# Reading a Nanobody Interface on a YafQ-Family Toxin, One Swap at a Time

An arginine on a β-strand is the most distinctive feature of this site. Four residues of the starting binder converge on it, some through charge, some through backbone hydrogen bonds and some through greasy contact. Around it lie a nonpolar patch with a tryptophan at its heart, a nearby lysine and, further along, a glutamate.

The target is a YafQ-family toxin from Gammaproteobacteria, the toxin half of a type II toxin-antitoxin system. The binder is a nanobody, a single antibody domain that reaches its target mainly through three loops, CDR1, CDR2 and CDR3. Every structure and every change in binding described here is a model's prediction, not a laboratory observation.

Target sequence: MRTIERSSAFKKDWKRVLANPRHKQIESQLVPVLERLVQDLHLEDSLRDHGLVGNWNGYRECHIKPDLLLIYSVQIDGVLRLARIGSHSELF

Starting nanobody sequence: QVQLVESGGGLVQAGGSLRLSCAASRRLYLIDVMAWFRQAPGKEREFVAKISVDDGSTTYGDSVKGRFTISRDKGKNTVYLQMDSLKPEDTAVYYCAAAYQYPDGNRVGGYDYWGQGTQVTVSS

Folding the sequences together gives this model.
């Protein structure tokens, strides 16, 4: 199983998500995704998981909710790095 | 629902030791800090100790420095409190807490999860 590391930006994003009433049940939506990612399991198609390019080369994005994105990287050293979480407008 | 569950409390004579444990009902992701607080009857809940999940750094309340040691299992969200040289004034219900964000300072505010508590009673 991979170790989770969080960027400082992710920690700020997470505080914002937890404070948002739209996301009061976010843990039940996020935890199953993290469980699959730390085990290198395939994500469900509904999450629209895909690689990013450009400035985000080497990162992936999935849709925890239609407008709540998780940006992450599965690293060779056994780390799952969480880079950002938020709406498209908040992150791009 | 995630719950924190404390264990290891009990009755002990002054000068004795106890080790408290706290485990989550399921794995907690994204926790930045775990902590112990205590509350004696008629008093406000008091900070005891905290440990950073990221780097393992620890902070202690003044009344317990040198006597209590907080630790955690690497890879699990389990935290321990080793309590040595116990005094009657350590008598309290001890609560485990966890937070998504490492708090500035040692206040009860800012913790996202709390246990139900375990009683520690220190007799003279």
């Amino acid at each position: 199983m991979r170790t989770i590391e969080r960027s400082s930006a992710f920690k700020k994003d997470w505080k914002r998500v937890l404070a948002n009433p739209r996301h009061k049940q976010i843990e039940s939506q996020l935890v199953p995704v993290l469980e699959r990612l730390v085990q290198d399991l395939h994500l469900e198609d509904s999450l629209r998981d895909h690689g990013l390019v450009g400035n985000w080369n080497g990162y992936r994005e999935c849709h925890i909710k239609p407008d709540l994105l998780l940006i992450y990287s599965v690293q060779i050293d056994g780390v799952l790095r969480l880079a950002r979480i938020g709406s498209h407008s908040e992150l791009f | 629902q995630v719950q924190l569950v404390e264990s290891g409390g009990g009755l002990v004579q002054a000068g004795g030791s106890l080790r408290l444990s706290c485990a989550a009902s399921r794995r907690l992701y994204l926790i930045d800090v775990m902590a112990w607080f205590r509350q004696a009857p008629g008093k406000e809940r008091e900070f005891v100790a905290k440990i950073s999940v990221d780097d393992g750094s620890t902070t202690y309340g003044d009344s317990v420095k040198g006597r209590f040691t907080i630790s955690r299992d690497k890879g699990k969200n389990t935290v321990y409190l080793q309590m040595d040289s116990l005094k009657p004034e350590d008598t309290a219900v001890y609560y485990c807490a966890a937070a998504y964000q490492y708090p500035d300072g040692n206040r009860v505010g800012g913790y996202d999860y709390w246990g139900q508590g375990t009683q520690v009673t220190v007799s003279s």

Residues are numbered sequentially along each chain, so nanobody numbers may differ from standard antibody schemes. Both chains have an L30, so watch whose is meant.

The distinctive arginine is target R6. Binder L30 and I31 (CDR1) hydrogen-bond to it through their backbones, while binder D32 (CDR1) and D54 (CDR2) form salt bridges with it. D54 also pairs with target K11. Binder Y29 and L30 cover nonpolar target residues, including F10, W14, V31 and L34. In CDR3, binder Y100 and Y113 reach target E27, and Q101 rests against target K15. This starting design is the first current lead.

## 1. L30V/Y113W

Binder L30 sits in CDR1, its side chain against target R6, F10, W14 and L34, and its backbone hydrogen-bonded to R6. Binder Y113, in CDR3, hydrogen-bonds to target E27. The mutant shortens the first side chain and replaces the second with a larger aromatic.

The pair is predicted to be harmful, so the starting design remains the current lead. The model gives no reliable placement for the mutant, so its new contacts cannot be read. Valine's smaller nonpolar surface may fill the patch less well, but the two swaps are not separated.

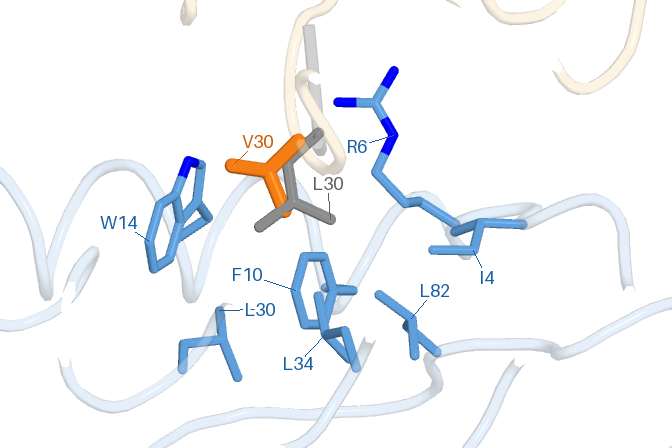
L30V beside target F10, W14 and L34, with the old side chain in gray, the new one in orange and target residues in blue. Only one of the repeated predictions is pictured each time, with dashes for its possible hydrogen bonds; a bond that most other predictions lack is treated as absent in the text.

## 2. Y100R/Y102E

Binder Y100 lies in CDR3 against target W14, L18 and E27, and also hydrogen-bonds to E27. Its neighbor Y102 has no steady contact with the target. One swap introduces a positive charge, the other a negative one.

This mutant is predicted to be helpful, and both swaps carry forward into the new current lead. R100 now forms a salt bridge with target E27, a natural match of opposite charges that probably contributes to the gain. E102 still touches nothing steadily, so its share is unknown. Elsewhere, binder L30 shifts its packing from target R6 toward target L30.

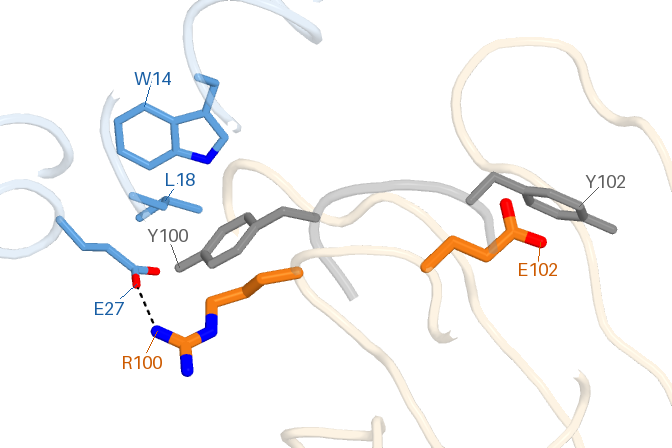
Y100R/Y102E near target W14, L18 and E27.

## 3. I31L/D54A

Binder I31 makes only slight contact with target R6 in the current lead. Binder D54, in CDR2, does more: its negative charge pairs with both target R6 and K11. Here I31 becomes its isomer leucine, and D54 becomes a small, uncharged alanine.

A large predicted loss follows, and the lead stays put. The modelled position of this mutant is too uncertain to interpret. Still, alanine cannot form a salt bridge, so losing the charge opposite two basic residues is a plausible cause, though I31L may contribute.

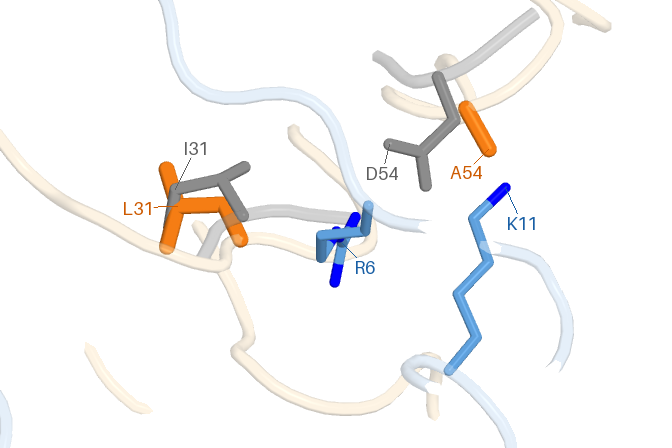
I31L/D54A near target R6 and K11.

## 4. L30F/D54E

Binder L30 now packs on target F10, W14, L30 and L34, and D54 keeps its salt bridges with R6 and K11. This mutant puts a bulkier aromatic at the first position and, at the second, an acid with a longer side chain.

The pair is predicted to be strongly harmful, and the current lead is unchanged. No dependable pose emerges from which to read contacts. Both swaps preserve the broad character of the side chain, nonpolar or acidic, so size may be the issue; which of the two matters more is unresolved.

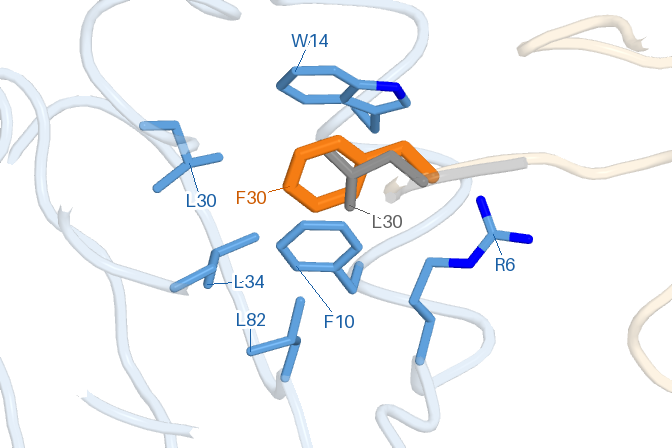
L30F beside target F10, W14, L30 and L34.

## 5. Y29H/D32K

Binder Y29 covers target I4, V31, L34 and E35, an aromatic ring over a mostly nonpolar surface. Binder D32 pairs its negative charge with target R6. The swaps bring in a smaller, more polar ring and a reversed charge.

Together they are predicted to be strongly harmful, leaving the lead as it was. The mutant's contacts cannot be assigned with confidence. A lysine facing an arginine should repel it, which offers a likely reason, but Y29H could also be costly.

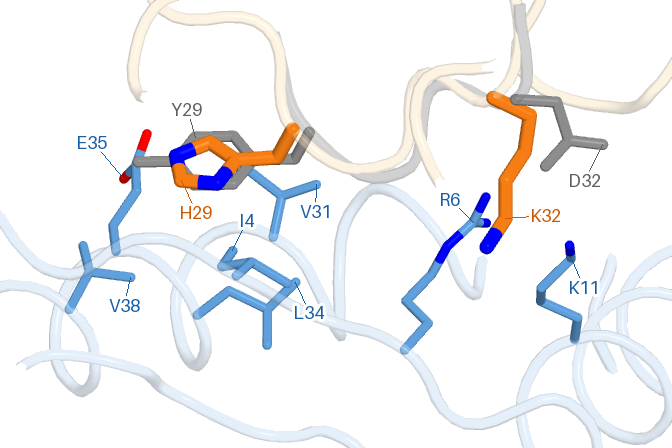
Y29H/D32K, laid onto the earlier design's pose, near target I4, R6, V31, L34 and E35.

## 6. D32E/R100H

Binder D32 again starts from its salt bridge with target R6, and binder R100 from its salt bridge with target E27. The first swap keeps the charge but lengthens the side chain; the second trades arginine for an aromatic ring that is often uncharged.

The prediction is harmful, and neither swap is kept. E32 now makes only glancing contact with target R6 and K15. H100 packs on W14, L18 and E27 and hydrogen-bonds to E27, while binder L30 regains packing on R6. More contacts, then, do not mean a better prediction. Weakened charge pairing may explain the loss, but the swaps are not separated.

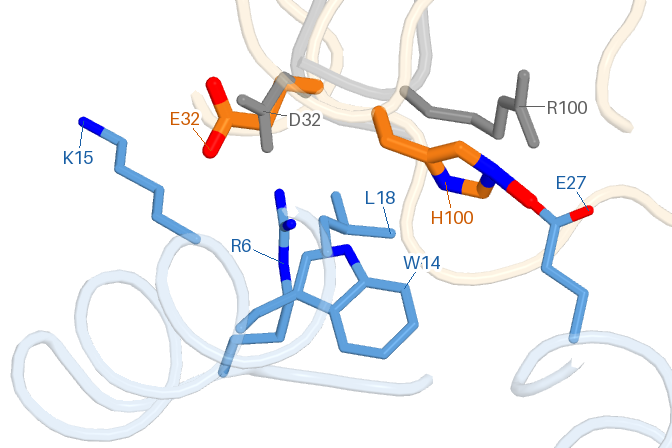
D32E/R100H near target R6, K15, W14 and E27.

## 7. I31Y

This mutant changes one residue alone. Binder I31, in CDR1, touches target R6 only lightly, and the swap gives it a large aromatic side chain with a polar hydroxyl.

It is predicted to be harmful, so I31 stays. The new tyrosine does gain a hydrogen bond to target E27, but the whole pose shifts. Binder Y29 loses its packing on target V31 and E35, and R27 gives up a hydrogen bond to the backbone of R2. Accommodating the larger side chain may disturb contacts that were already useful.

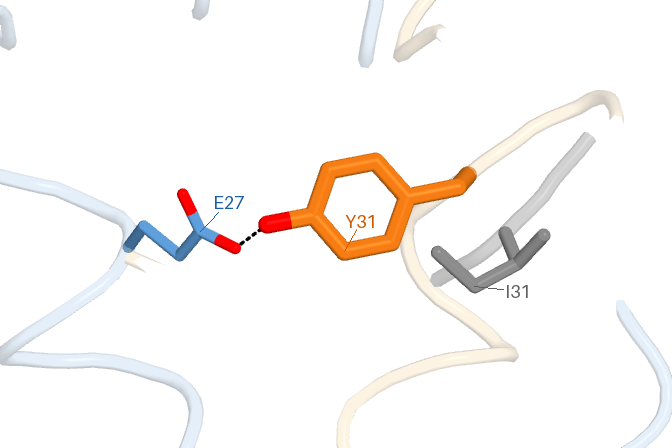
I31Y near target E27.

## 8. Q101V

Binder Q101, in CDR3, now packs on target L18. Valine is shorter and purely nonpolar.

The swap is predicted to be harmless, with no clear gain that would replace the current lead. V101 rests on target K15 instead, and binder R100 takes up packing on L18. That exchange of neighbors may be why little changes overall.

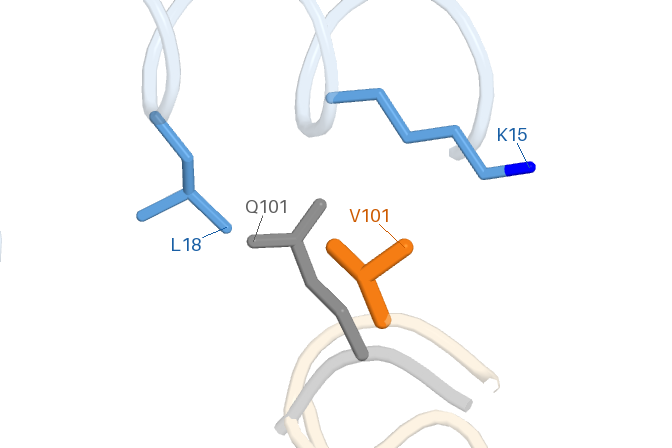
Q101V near target K15 and L18.

## 9. G56D/Q101V

The same CDR3 swap returns with a partner. Binder G56, in CDR2, has no steady target contact, and Q101 packs on target L18 as before. G56D adds a negative charge.

Again the mutant is predicted to be harmless, and again the lead does not move. D56 finds no steady partner, while V101 and R100 rearrange just as they do with Q101V alone. A charge without a nearby partner would be expected to add little.

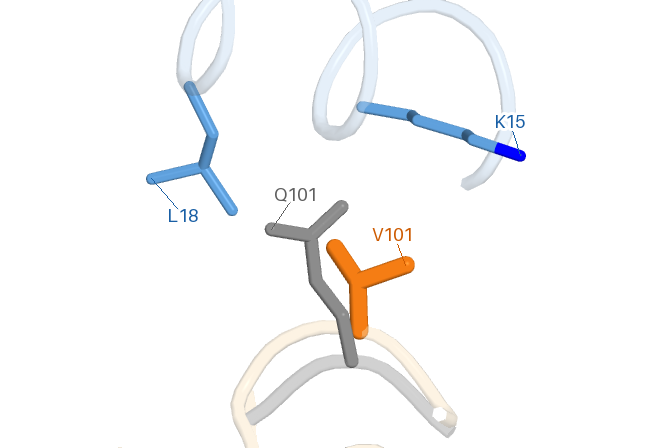
Q101V, from the G56D/Q101V mutant, near target K15 and L18.

## 10. Y29R/D32E

Binder Y29 still covers target I4, V31, L34 and E35, and D32 still pairs with R6. The mutant replaces the aromatic ring with a long, positively charged chain and extends the acid.

A large loss is predicted, and both original residues remain. The modelled placement is not trustworthy enough to list new contacts. Placing a charge over a largely nonpolar patch is a reasonable suspect, though D32E also accompanies a loss in R100H's company.

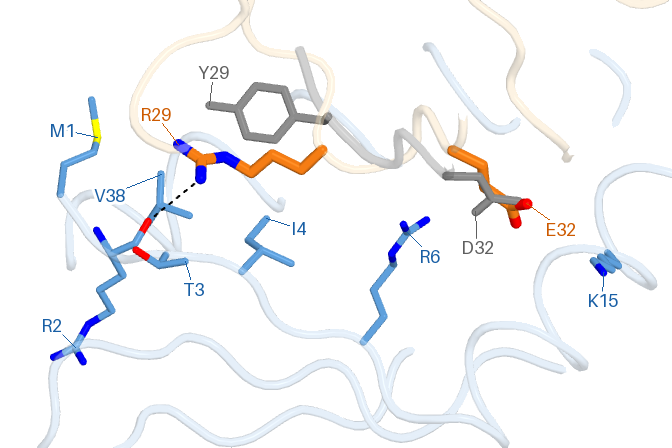
Y29R/D32E near target I4 and R6.

## 11. S52D

Binder S52 sits in CDR2, with no steady contact to the target. The swap replaces a small, neutral side chain with an acidic one.

This single change is predicted to be strongly helpful. It joins Y100R/Y102E in the new current lead. D52 makes only a light contact with target K11, so the visible contacts do not fully account for so large a gain. Attraction between the new negative charge and the lysine is the simplest inference.

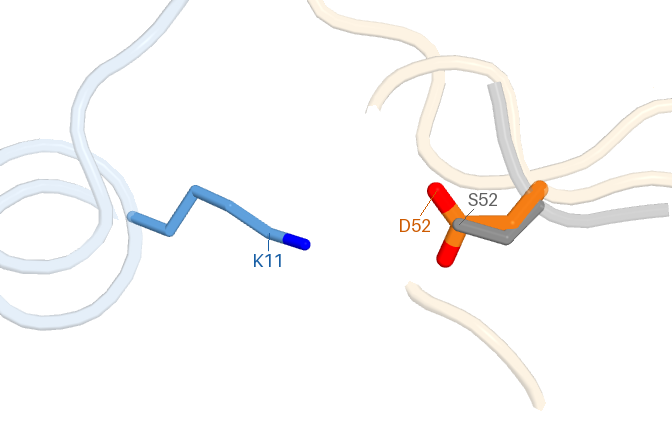
S52D near target K11.

## 12. I31Y

The earlier CDR1 swap is now placed in the updated lead, where binder I31 makes a backbone hydrogen bond to target R6.

Here it is predicted to be strongly harmful, and isoleucine stays. Y31 only grazes target R6 and E27, although binder R27 gains packing on M1. Loss of the steady backbone link to R6 is a plausible contributor.

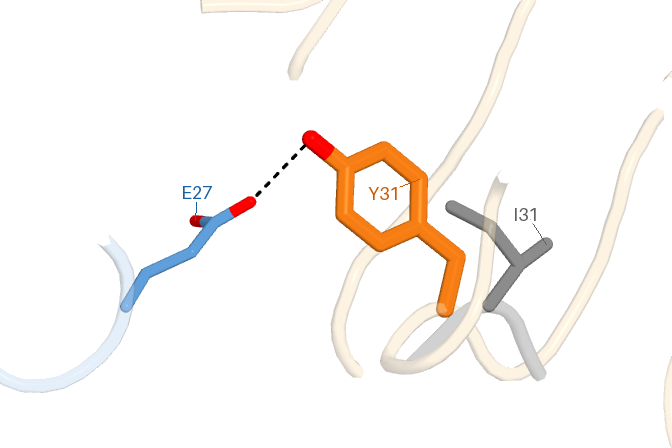
I31Y, in the updated lead, near target E27.

## 13. L30K/R100L

Binder L30 fills the patch formed by target F10, W14, L30 and L34; binder R100 holds its salt bridge with target E27. The mutant puts a positive charge in the first position and removes one from the second.

The predicted loss is large, and the lead is retained. Its pose is unresolved, so new contacts remain unknown. The chemistry is mismatched at both ends: lysine is poorly suited to a nonpolar patch, and leucine cannot pair with E27's charge. Their separate costs are unknown.

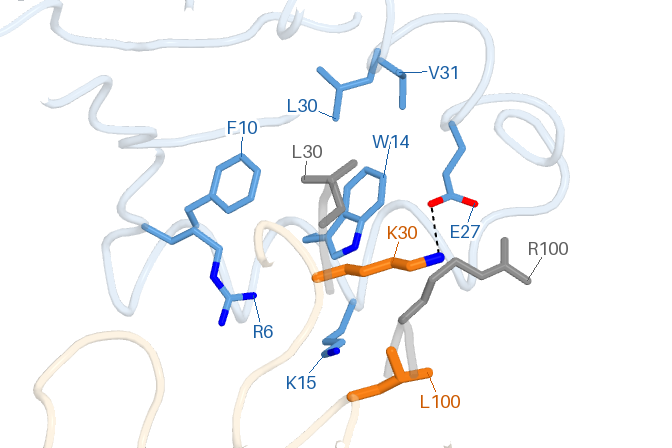
L30K/R100L near target F10, W14, E27 and L30.

## 14. Q101V/V108P

Binder Q101 packs on target L18, while V108, elsewhere in CDR3, has no steady target contact. Proline at 108 would restrict the loop's backbone.

The pair is predicted to be harmful, so neither swap enters the lead. V101 moves to target K15, as in earlier mutants, and P108 still touches nothing steadily. Since Q101V was harmless in the earlier lead, proline's effect on loop shape is a possible cause, but V108P is never tested alone.

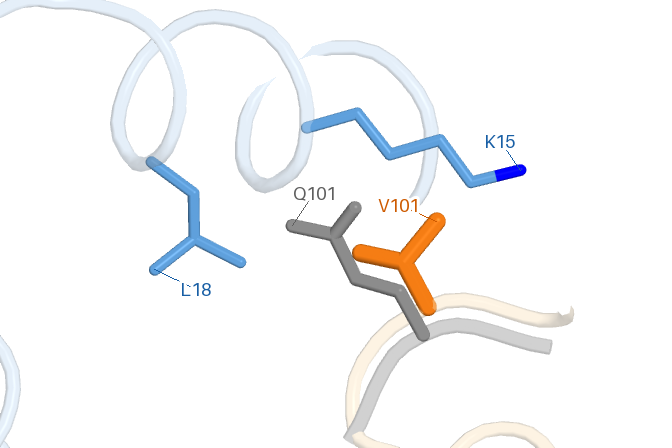
Q101V, from the Q101V/V108P mutant, near target K15 and L18.

## 15. I31Y/N106Y

Binder I31 brings its backbone hydrogen bond to target R6; N106, in CDR3, brings no steady target contact. Both become tyrosine.

The combination is predicted to be strongly harmful, and the lead holds. Y31 both packs on and hydrogen-bonds to target E27, but its backbone link to R6 is gone. Y106 remains without a steady contact. The new bond evidently does not compensate in the prediction, perhaps because the R6 link matters more.

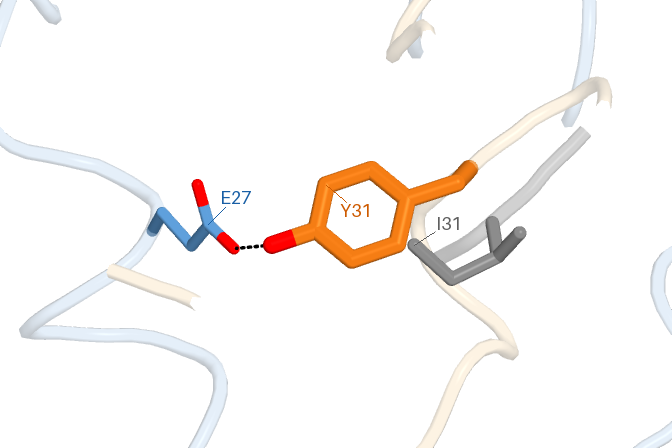
I31Y, from the I31Y/N106Y mutant, near target E27.

## 16. G109E

Binder G109 is another CDR3 residue without steady target contact. The swap gives it a negatively charged side chain.

It is predicted to be harmless, and the lead is unchanged. E109 also lacks a steady contact, which fits the absence of a clear effect.

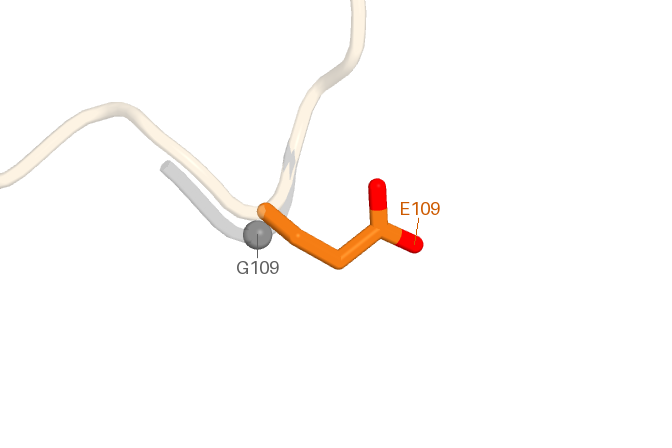
G109E, with no target residue close enough to be drawn.

## 17. I31Y/Q101V

Two familiar swaps meet. Binder I31 supplies a backbone hydrogen bond to target R6, and Q101 packs on L18.

Together they are predicted to be harmful, and neither is adopted. This time Y31 keeps the backbone bond to R6, V101 packs on K15, binder L30 gains a backbone hydrogen bond to W14, and Y113 gains one to E27. These contacts do not explain the loss.

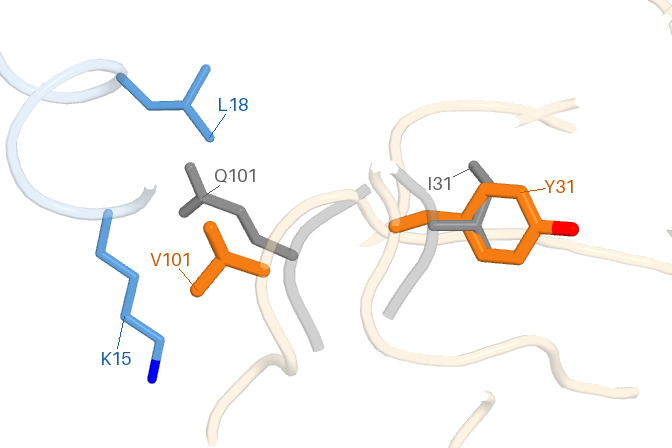
I31Y/Q101V near target K15 and L18.

## The final design

The best design carries Y100R, Y102E and S52D, with a large predicted gain over the start. The model is moderately confident in its interface.

Final nanobody sequence: QVQLVESGGGLVQAGGSLRLSCAASRRLYLIDVMAWFRQAPGKEREFVAKIDVDDGSTTYGDSVKGRFTISRDKGKNTVYLQMDSLKPEDTAVYYCAAARQEPDGNRVGGYDYWGQGTQVTVSS

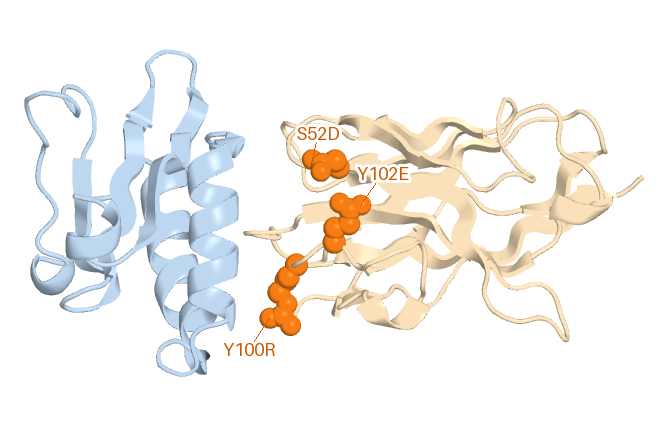
The whole final complex, target in pale blue and binder in pale orange, with the side chains that differ from the start as orange spheres.

## What this target wants from a binder

The predictions favor acids facing the basic end of the site. Binder D32 pairs with target R6, D54 with R6 and K11, and D52 sits near K11. Replacing D32 or D54 always accompanies a predicted loss, even when glutamate preserves the charge, but always alongside another swap. S52D offers the clearest positive evidence, because it is tested alone.

For the greasy patch, they favor keeping binder Y29 and L30. Histidine or arginine at 29, and valine, phenylalanine or lysine at 30, all appear in losing pairs, so the individual costs remain uncertain.

At binder 31, isoleucine is the safer choice: tyrosine loses alone and in both combinations, even when it gains a bond to E27 or keeps the one to R6. At binder 100, arginine suits target E27, although its gain arrived with Y102E.

Binder 101 tolerates valine in the earlier lead, but that tolerance is not confirmed in the later one. Above all, the predictions favor matching charge with opposite charge, keeping nonpolar side chains on the nonpolar patch, and not judging a swap by its number of contacts.